# Reading a minibinder's interface with a YqcC-like domain

We start with a 76-residue helical minibinder lying across the helices and loops of its target, a YqcC-like domain-containing protein from Moritella.

Starting design: SKEEKEVEEVLEEILREKGLSEKQKEILKKAVKDFMKYFSVRLAKFYLEKFKNGEFLLSELIFNLTGVYNPELDNQ

Target: MTIYLQVQQLLVAIEAELKNTSLWNSVTPSAEALASTTPFCIDTMPFTDWLQFIFLVKMRQLVVMQMPLPHKMAIQPMAEEAFKSLTVDTGELLSLILSFDQLLNTNS

The predicted pose of the binder on its target:
């Protein structure tokens, strides 16, 4: 199985888990919110919206176009920090994000 | 704080030792400052130490600090 296929499977799983936990947002952020220059757009959207509308979108583009993926990635610690304020169980979502980090780190 | 000073020390070592352009230095300084302000001084140190040790490209460090992936940063 290619690295792109494995990444695509994890992106699908992350989307499904966002929906399962009701963290999936049906309302697209404004163009102004998406253009934020603050890290992870934290001034204009929750981390889960950044994950949904920016991270997943960008990674899918890289997969579809077979462009170079990052060889080293460690977003799980940041996600764990961002998810501390959430009231839903994010254990599975964090596990999927860790799997994503690990997948990229092993294919460098 | 003491932890913030430790991050600043690691950052200054990186700025002296890694051969970054002035534009790359400004991007990194802003990313570290903003990340510490909004998220975690401890994680900022974690990411900077990994970069100092050669574990990240600059584009990957900036991605972990900002959420913006720009591989063109590695060509500057």
């Amino acid at each position: 199985m290619t690295i792109y296929l494995q990444v695509q499977q994890l992106l699908v799983a992350i989307e499904a888990e966002l929906k399962n936990t009701s963290l999936w947002n049906s309302v697209t952020p404004s163009a102004e919110a998406l253009a934020s220059t603050t890290p992870f757009c934290i001034d204009t959207m929750p981390f889960t919206d950044w994950l949904q509308f920016i991270f997943l979108v960008k990674m899918r583009q890289l997969v579809v176009m077979q462009m170079p993926l990052p060889h080293k990635m460690a977003i799980q610690p940041m996600a764990e920090e961002a998810f501390k304020s959430l009231t839903v169980d994010t254990g599975e979502l964090l596990s999927l994000i860790l799997s994503f980090d690990q997948l990229l780190n092993t294919n460098s | 704080s003491k932890e913030e000073k430790e991050v600043e020390e690691v950052l200054e070592e990186i700025l002296r030792e890694k051969g970054l352009s002035e534009k790359q230095k400004e991007i990194l300084k802003k990313a570290v400052k903003d990340f510490m302000k909004y998220f975690s001084v401890r994680l900022a140190k974690f990411y900077l130490e990994k970069f100092k040790n050669g574990e990240f490209l600059l584009s990957e460090l900036i991605f972990n600090l900002t959420g913006v992936y720009n591989p063109e940063l590695d060509n500057q």

The binder's second helix rests against the target loop around P39, and its third lies beside target A74, P77 and E81. Its fourth meets the target's W50, F55 and the stretch from H71 to I75. All structures and binding outcomes here are computational estimates, and none has been measured.

At each step we make one mutation in the template, the best design so far, and compare the two.

## Step 1: L58F

Binder L58, on helix 4, has no lasting contact with the target. With phenylalanine here, predicted affinity rises, and L58F enters the template.

F58 finds no steady partner either. Elsewhere, the backbone of binder G67 gains a hydrogen bond to target W50, while binder R42 loses its salt bridge to target E81. Any benefit is probably indirect.

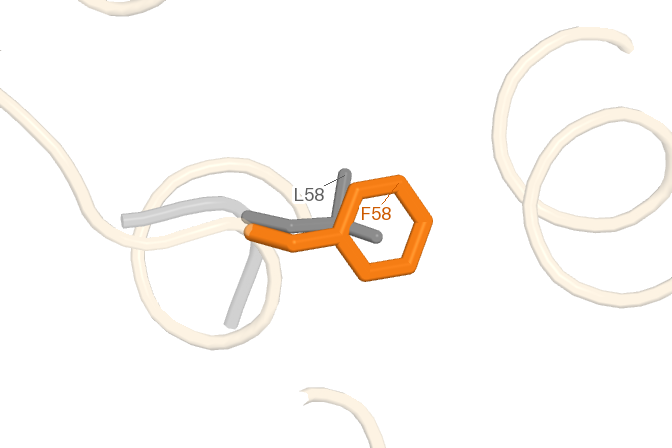
L58F, with the old side chain gray and the new one orange; target residues, blue in these close-ups, are too distant to appear. The close-ups each come from a single predicted structure, whose polar contacts are dashed; the text goes by what most predictions agree on, which may be fewer bonds.

## Step 2: Y69E

Y69, in a binder loop, leans on target L62 and P70. The glutamate variant is predicted to bind more weakly.

E69 keeps P70 but loses L62, and the hydrogen bonds from binder E60 to target H71 and from G67 to W50 disappear. A charged side chain probably covers this nonpolar patch less well than a ring.

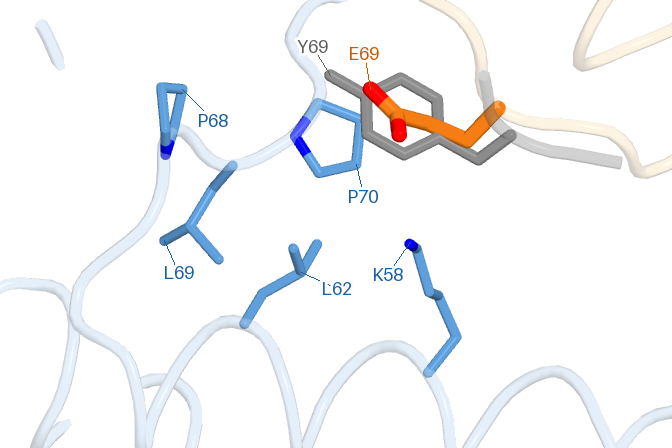
Y69E beside target K58, L62, P68, L69 and P70.

## Step 3: E55A

Binder E55, also in a loop, only grazes target K72. Alanine ranks lower, so glutamate stays.

A55 grazes K72 too, so the contacts leave this unexplained. Losing a longer-range attraction to the lysine is one possibility.

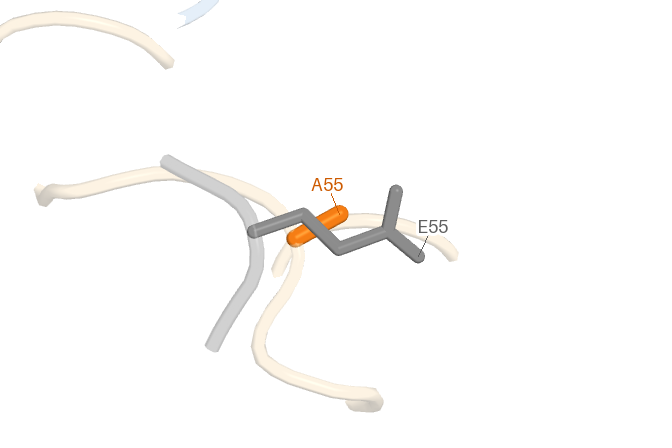
E55A, with no target residue near enough to draw.

## Step 4: K2E

Next comes a charge reversal at K2, on binder helix 1 and off the interface. Predicted affinity is essentially unchanged, and the template keeps lysine.

E2 likewise stays clear of the target. Notice that the G67 bond to target W50 vanishes without evident cost, which suggests it explains little by itself.

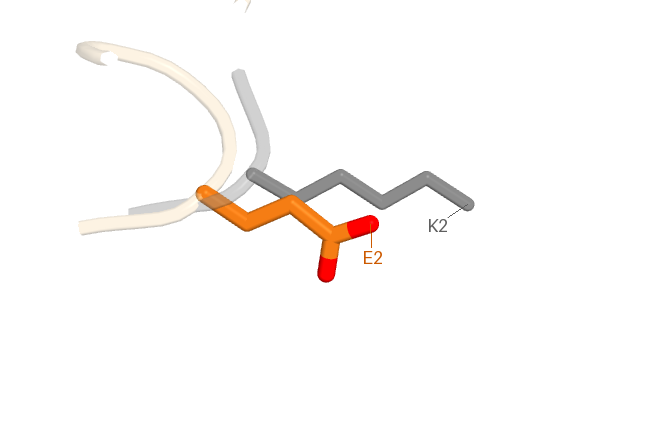
K2E, with the target too far away to show.

## Step 5: L65F

L65, on binder helix 4, brushes target P39 and F40. Phenylalanine ranks about the same and is not carried forward.

The ring makes the same glancing contacts, so its extra bulk apparently adds no useful packing.

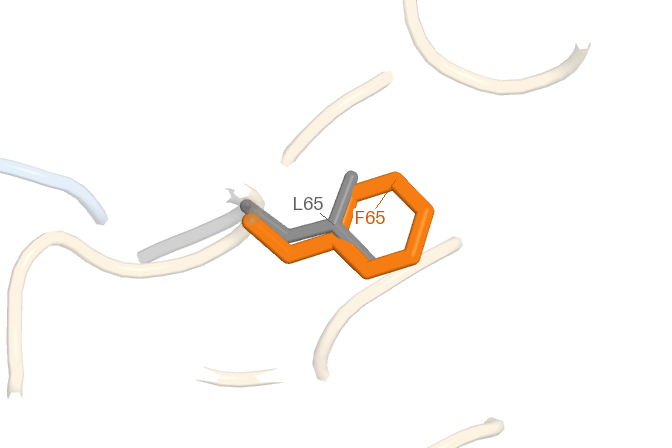
L65F, without any target residue in drawing range.

## Step 6: F35K

On binder helix 2, F35 sits against target M78. Lysine is predicted to destabilize the complex.

K35 merely skims P39, F40 and M78 on the target. The likely cost is trading hydrophobic packing for a charge among nonpolar neighbours.

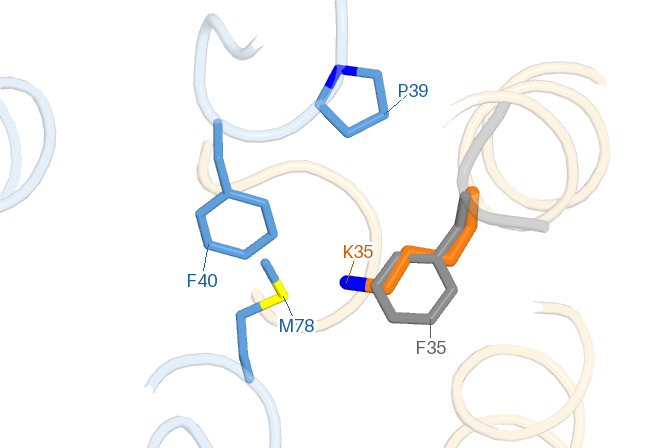
F35K with target P39, F40 and M78.

## Step 7: L43P

L43, on binder helix 3, rests on target P77. When it becomes proline, predicted affinity falls sharply.

P43 holds no steady contact. Proline also lacks the backbone NH that a helix uses for hydrogen bonding, so it may distort helix 3 as well as remove packing.

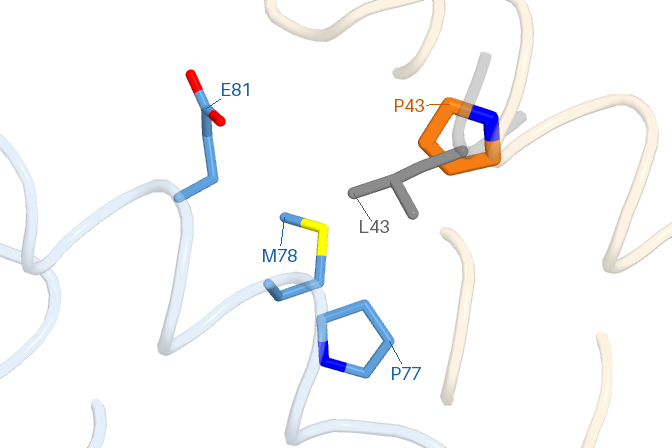
L43P near target P77, M78 and E81.

## Step 8: Y47F

A turn further along, binder Y47 lies against target A74 and hydrogen-bonds to its backbone. Phenylalanine removes just the hydroxyl. This variant is predicted to bind far more weakly.

F47 has no such bond and hardly reaches A74. We can infer that the hydroxyl anchors the ring to the target loop.

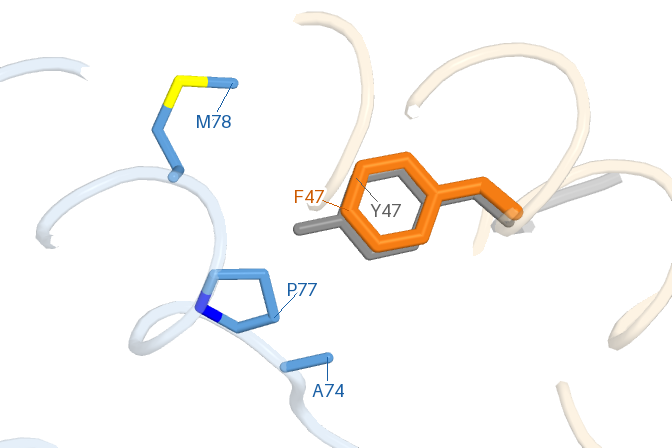
Y47F alongside target A74, P77 and M78.

## Step 9: F63D

F63, on binder helix 4, nestles among target W50, F55, M73 and I75. Aspartate ranks lower.

D63 keeps none of that packing, and a small, charged group presumably suits this hydrophobic cluster poorly. Other contacts shift too: binder Y69 leaves target L62, and binder E60 loses its bond to H71. Binder R42 regains target E81 but approaches the similarly positive K84.

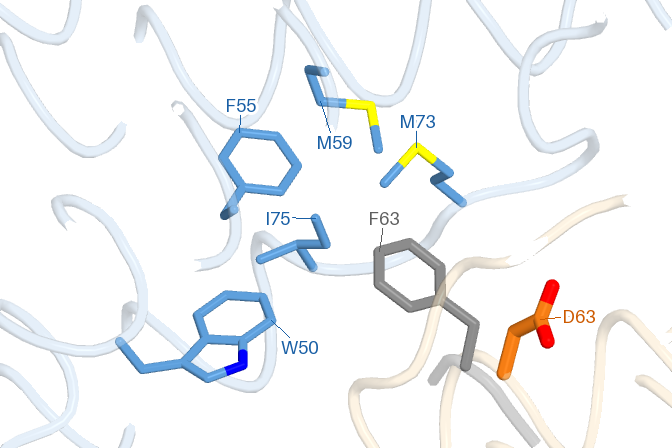
F63D among target W50, F55, M59, M73 and I75.

## Step 10: L57V

Binder loop residue L57 makes slight contact with target H71. Valine leaves predicted affinity about where it was, and we keep leucine.

V57 loses even that touch, which therefore seems to contribute little.

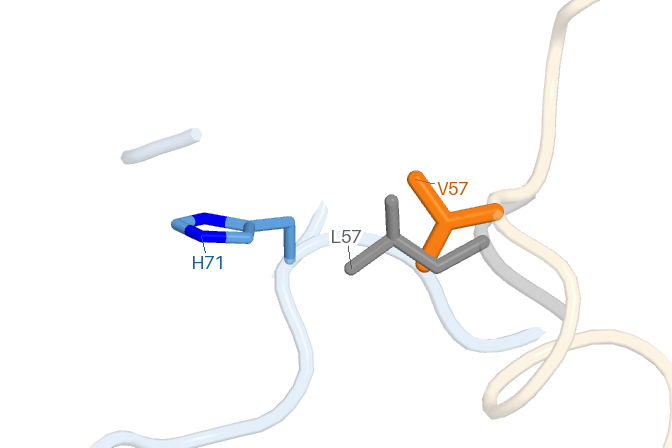
L57V next to target H71.

## Step 11: D34W

D34, on binder helix 2, meets target P39. With tryptophan in its place, the design is predicted to bind more weakly.

W34 spreads over target T37, T38 and P39, but binder Y38 loses its contact with T38. The large ring may crowd out a better-placed neighbour, so touching more of the target need not help.

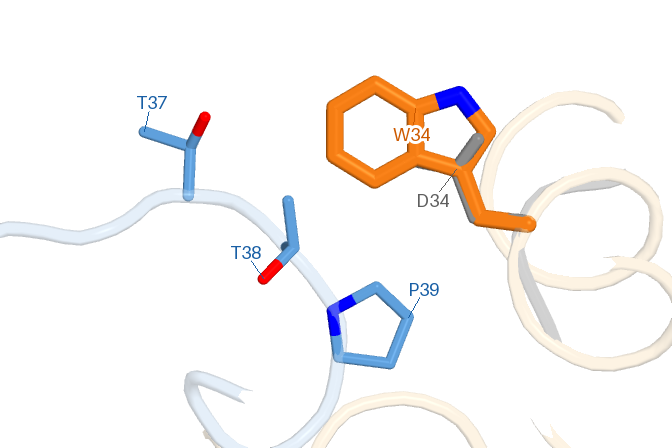
D34W with target T37, T38 and P39.

## Step 12: F46G

F46, on binder helix 3, only just reaches target A74. Predicted affinity falls with glycine.

G46 has no steady contact, although binder N64 now settles against A74. Since little direct contact is lost, the cause may lie within the binder: glycine favors helices poorly and leaves a gap where the ring was.

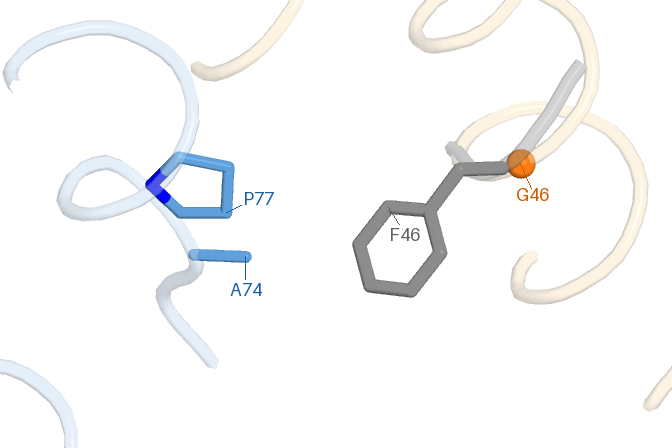
F46G beside target A74 and P77.

## Step 13: Y47L

We return to binder Y47, with its packing and hydrogen bond at target A74. Leucine is predicted to destabilize the complex greatly.

L47 grazes A74 and cannot make the bond. Both an aromatic and an aliphatic replacement now fare badly, pointing to the hydroxyl that each lacks.

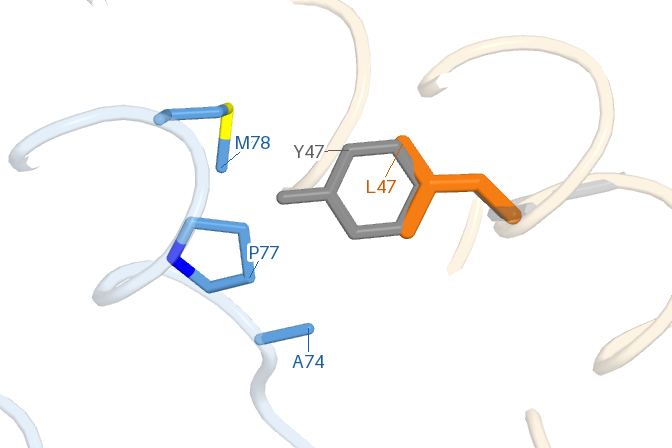
Y47L near target A74, P77 and M78.

## Step 14: F39I

In the template, which still carries only L58F, F39 on helix 2 contacts target P39, F40, I42 and M78. The isoleucine variant is predicted to bind more tightly and becomes the template.

I39 gives up F40 but holds the others, while binder L43 adds packing against target E81. A smaller hydrophobic side chain may let helices 2 and 3 seat more comfortably.

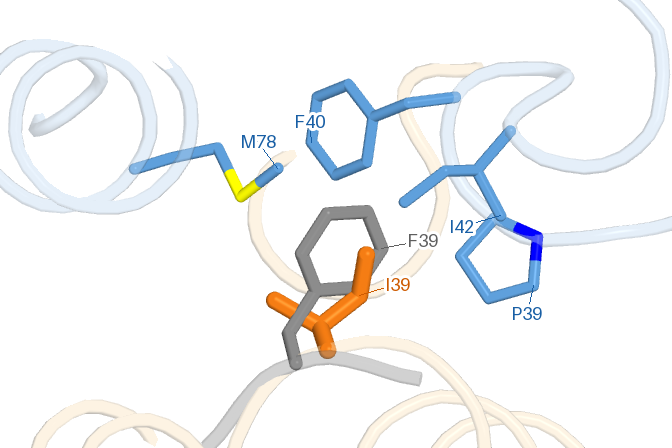
F39I among target P39, F40, I42 and M78.

## Step 15: L43R

Binder L43 now lies against both P77 and E81 of the target. Arginine brings a positive charge to this spot, and the design ranks lower.

R43 forms no salt bridge with E81 and only brushes P77 and M78. Binder F35 loses target M78, and binder Y47 loses both its bond and its packing at A74. As with proline, leucine's fit is gone, and here the disruption appears to spread.

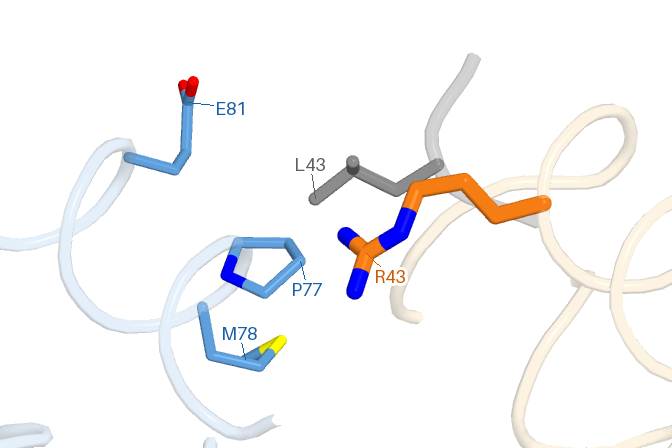
L43R with target P77, M78 and E81.

## Step 16: N64H

N64, on binder helix 4, bonds to the target's A74 backbone in the starting design, but in the template it only skims F40, A74 and I75. Histidine is predicted to stabilize the complex, so N64H joins the template.

H64 presses against target M73 and A74 and hydrogen-bonds to the A74 backbone. Its ring probably fills the space beside this loop better than asparagine does.

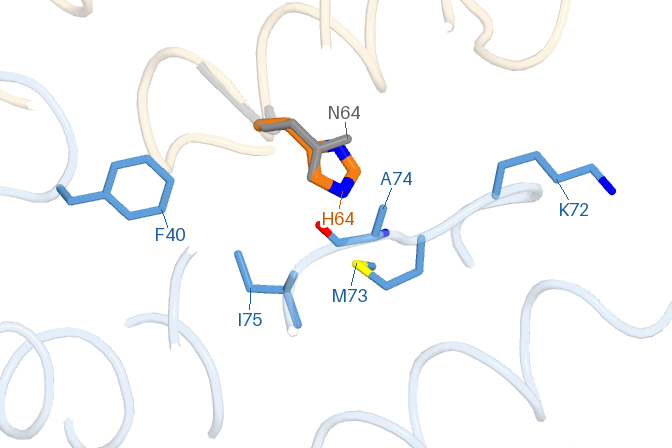
N64H beside target F40, K72, M73, A74 and I75.

## Step 17: H64L

Now leucine replaces that histidine, which contacts target M73 and bonds to A74. Predicted affinity holds roughly level, and the template retains H64.

L64 lacks the hydrogen bond but fits against A74 and I75. Binder F56 gains contact with A74, while binder E60 loses its bond to target K72. Good packing at position 64 thus seems able to stand in for the bond.

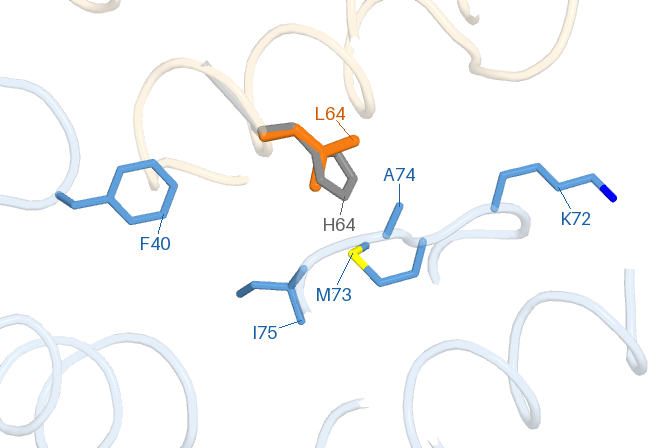
H64L beside target F40, K72, M73, A74 and I75.

## L58F+F39I+N64H

The best design of the series carries L58F+F39I+N64H. It ranks far higher than the start, and its interface is predicted with confidence.

Final design: SKEEKEVEEVLEEILREKGLSEKQKEILKKAVKDFMKYISVRLAKFYLEKFKNGEFLFSELIFHLTGVYNPELDNQ

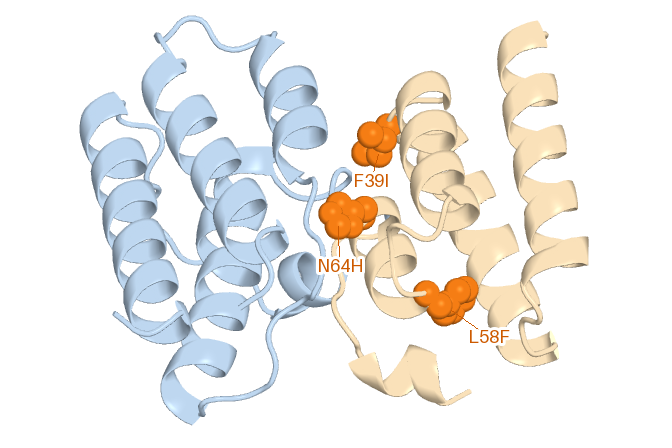
The final complex, with the target pale blue, the binder pale orange and the side chains of L58F+F39I+N64H as orange spheres.

So what does this target want? The predictions favor a binder that hydrogen-bonds to the backbone of the target's H71 to A74 loop. Tyrosine at binder position 47 has the strongest support. Binder E60 also bonds to this loop, though it is never varied, and position 64 takes histidine or leucine about equally well.

Around that anchor, they favor hydrophobic side chains on the binder: F63 in the cluster around target W50, F35 on M78, L43 on P77, and Y69 on L62 and P70. Isoleucine suits position 39 better than phenylalanine. E55, F58 and F46 are also preferred to the alternatives tried, for reasons the contacts do not settle.

They disfavor charged residues at binder positions 35, 43, 63 and 69, tryptophan at 34, and helix breakers at 43 and 46. The largest predicted losses come from putting proline at 43 or giving up the tyrosine at 47.